A tyrosine at the end of a helix, beside a short loop and a pair of strands, marks the site on this target, a histidine phosphatase family protein from Eubacteriales. The binder is a nanobody of 122 residues. All structures and effects described here come from computer prediction, and none has been checked by experiment.

Target sequence: MENAITRLYLVRHCQSMGNLQNIFQGQHEYDVSPVGEQQLALLSLRFRNIHLDAIYSSPLQRAAKTAEAINVYHNLPITPLDDLMEIDVGELEAKPLGDLPALYPVLSRHWNETPQDCVFPGGESMRQVFERASSALRTILAESAGKTVLVASHGCLLRSMACALLYGTVGALPQVVLSGNTSVSEFEVSASGVRVVRMNDLSHLPPELLGDPHQYDLKK

Starting nanobody: QVQLVESGGGSVQPGESLRLSCQASGRIVSFLLMAWYRQAPGKQRELVARITNDDFKLYGDSAWGRFTISRDNTRNTVYLQMTSLNVEDTAVYYCNGDTDESGNPESEGSYWGRGTQVTVSS

Residues are numbered sequentially along each chain, without an antibody numbering scheme. At the start, the binder's CDR2 residue Arg50 rests against that tyrosine, Tyr167, and hydrogen-bonds to the backbone of target Leu166. Binder residues 57 to 59 run along the target strand at Val194. In the framework, Asp61 forms a salt bridge with target Arg195, and Trp64 lies across target Glu188 and Gly193 to Arg195. CDR3 reaches target Gly171 and Ala172 through Glu101.

Each round alters the incumbent, the best design so far, and is compared with it. Substituted residues always belong to the binder.

## Round 1

Lys57 to Glu, combined with Glu101 to His, is predicted to diminish binding greatly. Lys57 pairs its backbone with target Val194, and Glu101 holds Gly171 and Ala172, but the variant cannot be placed reliably on the target. Either the charge reversal or the loss of the carboxylate could be responsible.

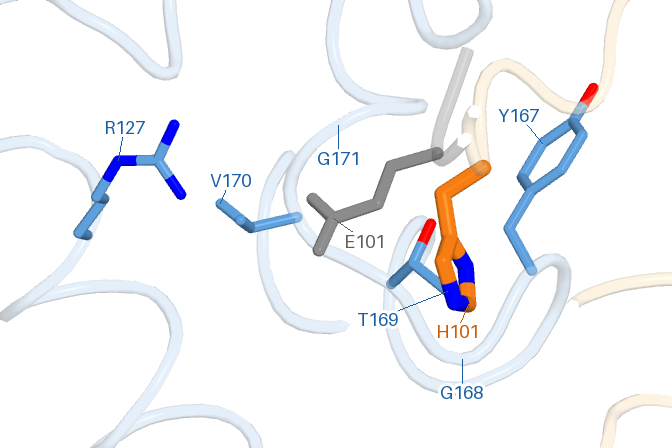
Glu101 to His, overlaid on the earlier pose near target Tyr167 to Gly171, with the old side chain gray, the new one orange and target residues blue. Here and below, any dashes link polar atoms that lie close in one sampled model; the text follows the consensus of the predictions, so the two can differ.

## Round 2

With Gly103 to Met in CDR3, predicted affinity is much higher. Glycine only grazes the target, whereas methionine lies against Tyr167 and Thr169, probably supplying nonpolar surface that the aromatic ring and threonine methyl can use. Binder Arg50 also gains a hydrogen bond to Tyr167, while Glu101 releases Gly171 and Ala172. This design becomes the incumbent.

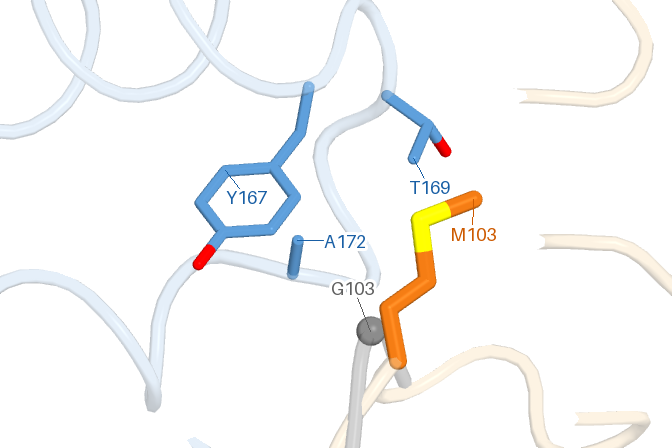
Gly103 to Met, with target Tyr167, Thr169 and Ala172.

## Round 3

Arg50 to Ile and Asn104 to Pro together are expected to hurt severely. No dependable pose emerges. Isoleucine cannot reproduce the arginine's hydrogen bonds to target Leu166 and Tyr167. Asn104 only brushes Gln175, but proline could distort CDR3, so the cause remains ambiguous.

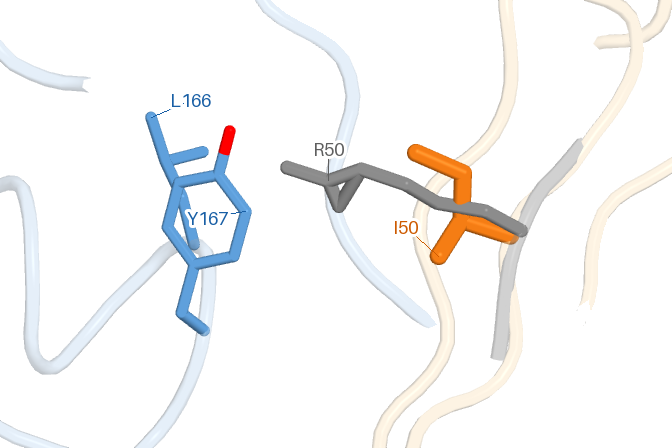
Arg50 to Ile, overlaid on the earlier pose beside target Leu166 and Tyr167.

## Round 4

Phe56 to Gln is predicted to be highly damaging. The phenyl ring sits against target Tyr167 and Gly168, and glutamine trades that packing for a hydrogen bond to the Gly168 backbone. The bonds from binder Arg50 to Tyr167 and from the Ser102 backbone to target Gln175 also disappear. A polar contact appears to be poor compensation for nonpolar cover here.

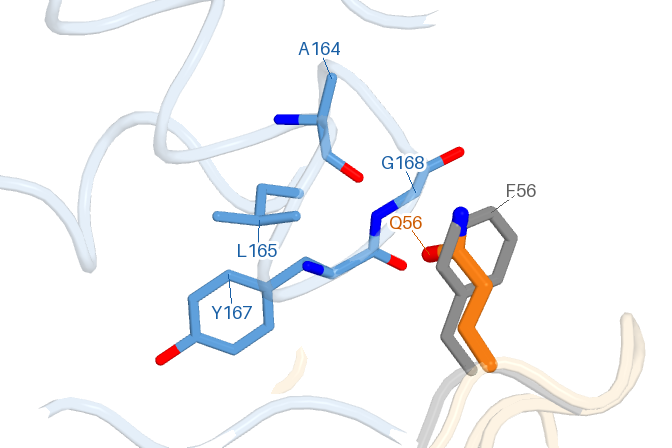
Phe56 to Gln, with target Ala164, Leu165, Tyr167 and Gly168.

## Round 5

Ser102 to Ile is predicted to be tolerated, with essentially no change. The backbone bond to target Gln175 is lost, and isoleucine finds no lasting partner. Binder Met103 leaves Tyr167 and Thr169, but Leu33 now meets Tyr167, which may offset the loss. The incumbent keeps its serine.

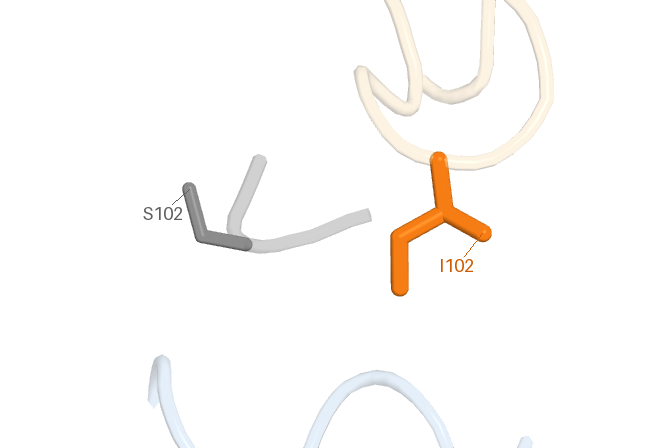
Ser102 to Ile, with the old binder overlaid on the new pose and no target residue near enough to draw.

## Round 6

Predicted affinity is lower with Phe56 to Lys. Lysine still touches target Gly168 but gives up Tyr167, and the Arg50–Tyr167 and Ser102–Gln175 bonds again vanish. Binder Glu101 gains a hydrogen bond to Thr169 and contact with Gly171. Those gains, or lysine's hydrocarbon stem, may explain why the penalty is milder than with glutamine.

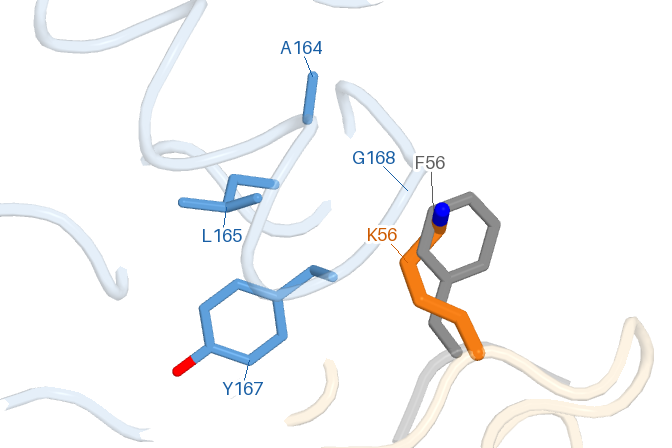
Phe56 to Lys, with target Ala164, Leu165, Tyr167 and Gly168.

## Round 7

Leu58 to Phe is expected to hurt badly. Leucine nestles against target Val194, whereas the variant has no trustworthy placement. Both side chains are hydrophobic, which points to size or shape: a rigid ring may not fit beside the paired strands.

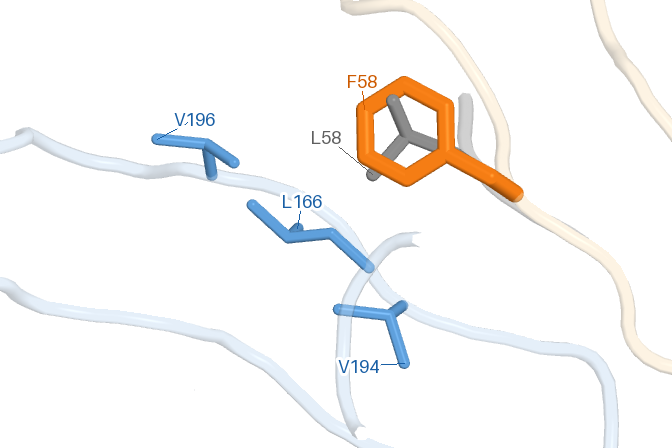
Leu58 to Phe, with target Leu166, Val194 and Val196.

## Round 8

Arg50 to Lys, although chemically conservative, is predicted to diminish binding sharply. Lysine makes only glancing contact with target Tyr167 and keeps none of the arginine's hydrogen bonds. Positive charge alone therefore seems insufficient. The longer reach and flat, donor-rich guanidinium group probably let arginine bind the Leu166 backbone while lying against the ring.

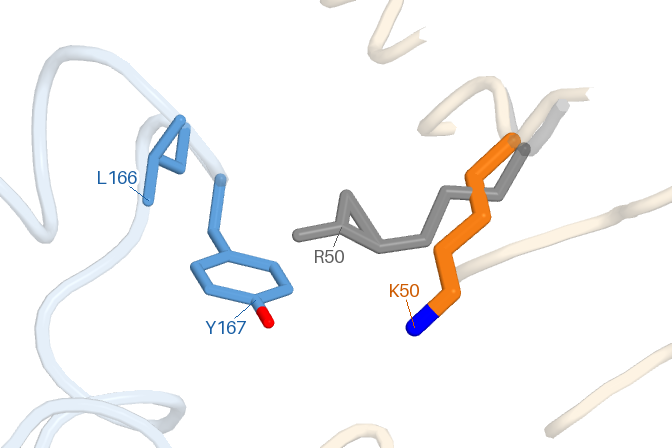
Arg50 to Lys, with target Leu166 and Tyr167.

## Round 9

For Leu58 to Tyr, predicted affinity is far lower. The leucine's contact with target Val194 gives way to an uncertain pose, as it does with phenylalanine. Adding a hydroxyl brings no rescue, consistent with a space too tight for an aromatic ring.

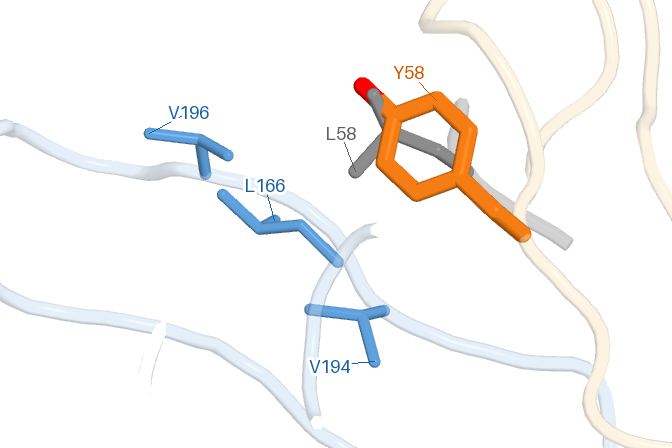
Leu58 to Tyr, with target Leu166, Val194 and Val196.

## Round 10

Arg50 to Tyr is predicted to be very damaging. Tyrosine offers a flat face and a hydrogen-bond donor, yet the variant settles into no credible arrangement. It presumably cannot match the geometry with which arginine engages target Leu166 and Tyr167.

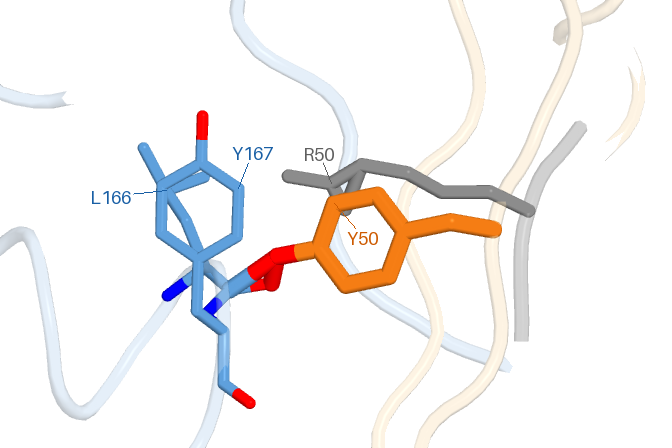
Arg50 to Tyr, with target Leu166 and Tyr167.

## Round 11

Pairing Phe56 to Met with Tyr59 to Gly is expected to hurt considerably. In the incumbent, Phe56 covers target Tyr167 and Gly168, while Tyr59 lies on Gly193 and pairs its backbone with Val194. The variant's position is unresolved. Glycine removes a ring and may loosen the strand, but its effect cannot be separated from methionine's.

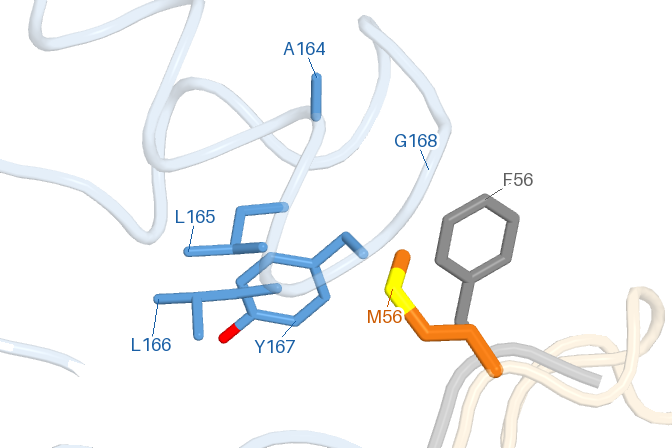
Phe56 to Met, overlaid on the earlier pose near target Ala164 to Gly168.

## Round 12

Ser102 to Arg is predicted to boost binding. Arginine keeps the serine's backbone bond to target Gln175 and adds no steady contact, while binder Arg50 loses its hydrogen bond to Tyr167. The contacts thus leave the gain unexplained. The substitution is carried forward.

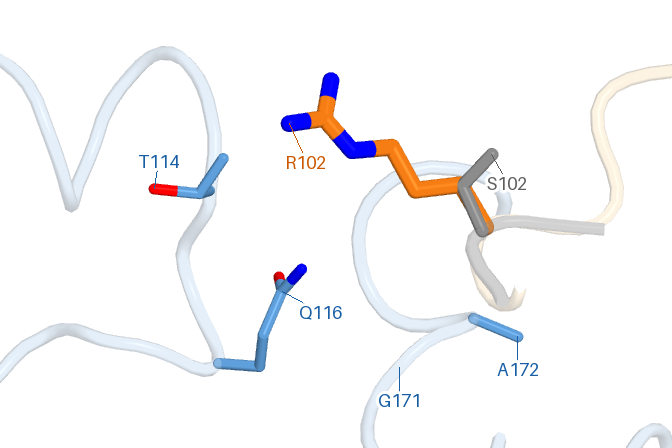
Ser102 to Arg, with target Thr114, Gln116, Gly171 and Ala172.

## Round 13

Phe56 to Ile together with Lys57 to Ile is predicted to be advantageous. Ile56 retains target Tyr167 and Gly168 and additionally reaches Leu166. Ile57 preserves the backbone pairing with Val194 and adds packing on Gly193, and binder Glu101 recovers its backbone bond to Ala172. Branched nonpolar side chains plausibly fit this surface closely and favor an extended strand, although neither can be credited alone. Both enter the incumbent.

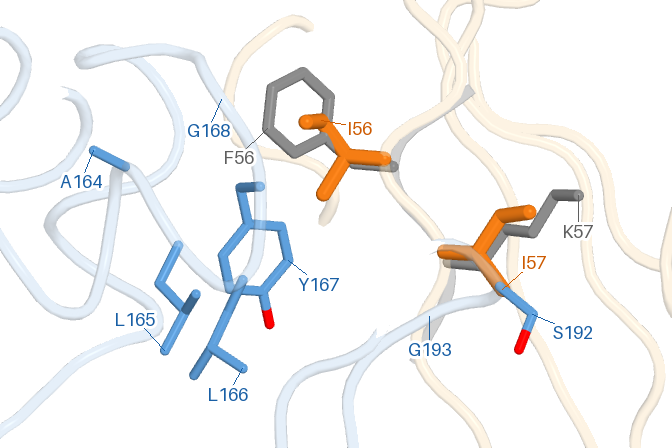
Phe56 to Ile and Lys57 to Ile, with target Ala164 to Gly168, Ser192 and Gly193.

## Round 14

Asp55 to Gly with Ile56 to Val leaves predicted affinity about the same. Neither residue at position 55 engages the target steadily. The shorter valine loses Leu166 and Gly168, and the Glu101–Ala172 bond lapses, but Val56 stays on Tyr167. That contact may be the one that matters most, unless glycine masks a cost. The incumbent stands.

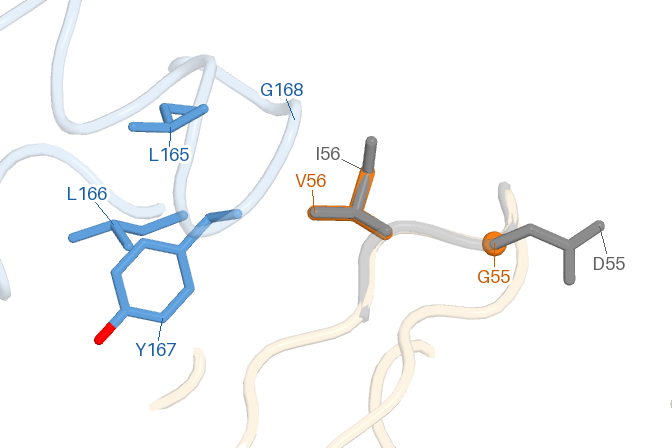
Ile56 to Val and Asp55 to Gly, with target Leu165 to Gly168.

## Round 15

Tyr59 to Gln is expected to hurt. Glutamine maintains the backbone pairing with target Val194 and hydrogen-bonds to the Ser192 backbone, but no longer covers Gly193. Binder Ile56 also slips off Leu166. Glycine leaves the target's main chain exposed, and a flat ring probably suits that surface better than a flexible amide.

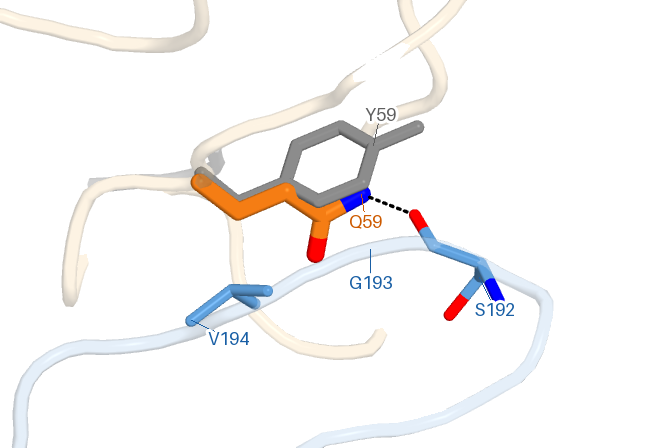
Tyr59 to Gln, with target Ser192, Gly193 and Val194.

## The best design

The round 13 design is the best overall, carrying Phe56 to Ile, Lys57 to Ile, Ser102 to Arg and Gly103 to Met. Its interface is modelled with confidence, and its predicted affinity is far higher than that of the starting nanobody.

Final nanobody: QVQLVESGGGSVQPGESLRLSCQASGRIVSFLLMAWYRQAPGKQRELVARITNDDIILYGDSAWGRFTISRDNTRNTVYLQMTSLNVEDTAVYYCNGDTDERMNPESEGSYWGRGTQVTVSS

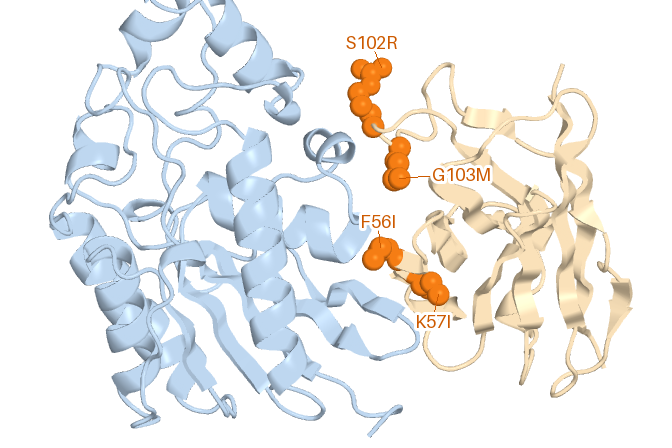
The whole final complex, with the target pale blue, the binder pale orange and side chains that differ from the start as orange spheres.

## What the target wants

The predictions favor a binder that surrounds target Tyr167 and pairs with the strand at Val194. Around the tyrosine, they favor arginine at binder position 50, bonded to the Leu166 backbone, a nonpolar residue such as isoleucine at 56, and methionine at 103. Along the strand, they favor leucine at 58 and tyrosine at 59, with isoleucine at 57 supported only alongside Ile56. Arginine is preferred at 102 for reasons that remain unclear. Asp61 and Trp64 keep their contacts around target Arg195, but their importance is untested.

The changes to avoid, by the same predictions, are replacing Arg50, even with lysine, placing an aromatic ring at 58, and exchanging the packing at 56 or 59 for a polar side chain, even one that makes a new hydrogen bond.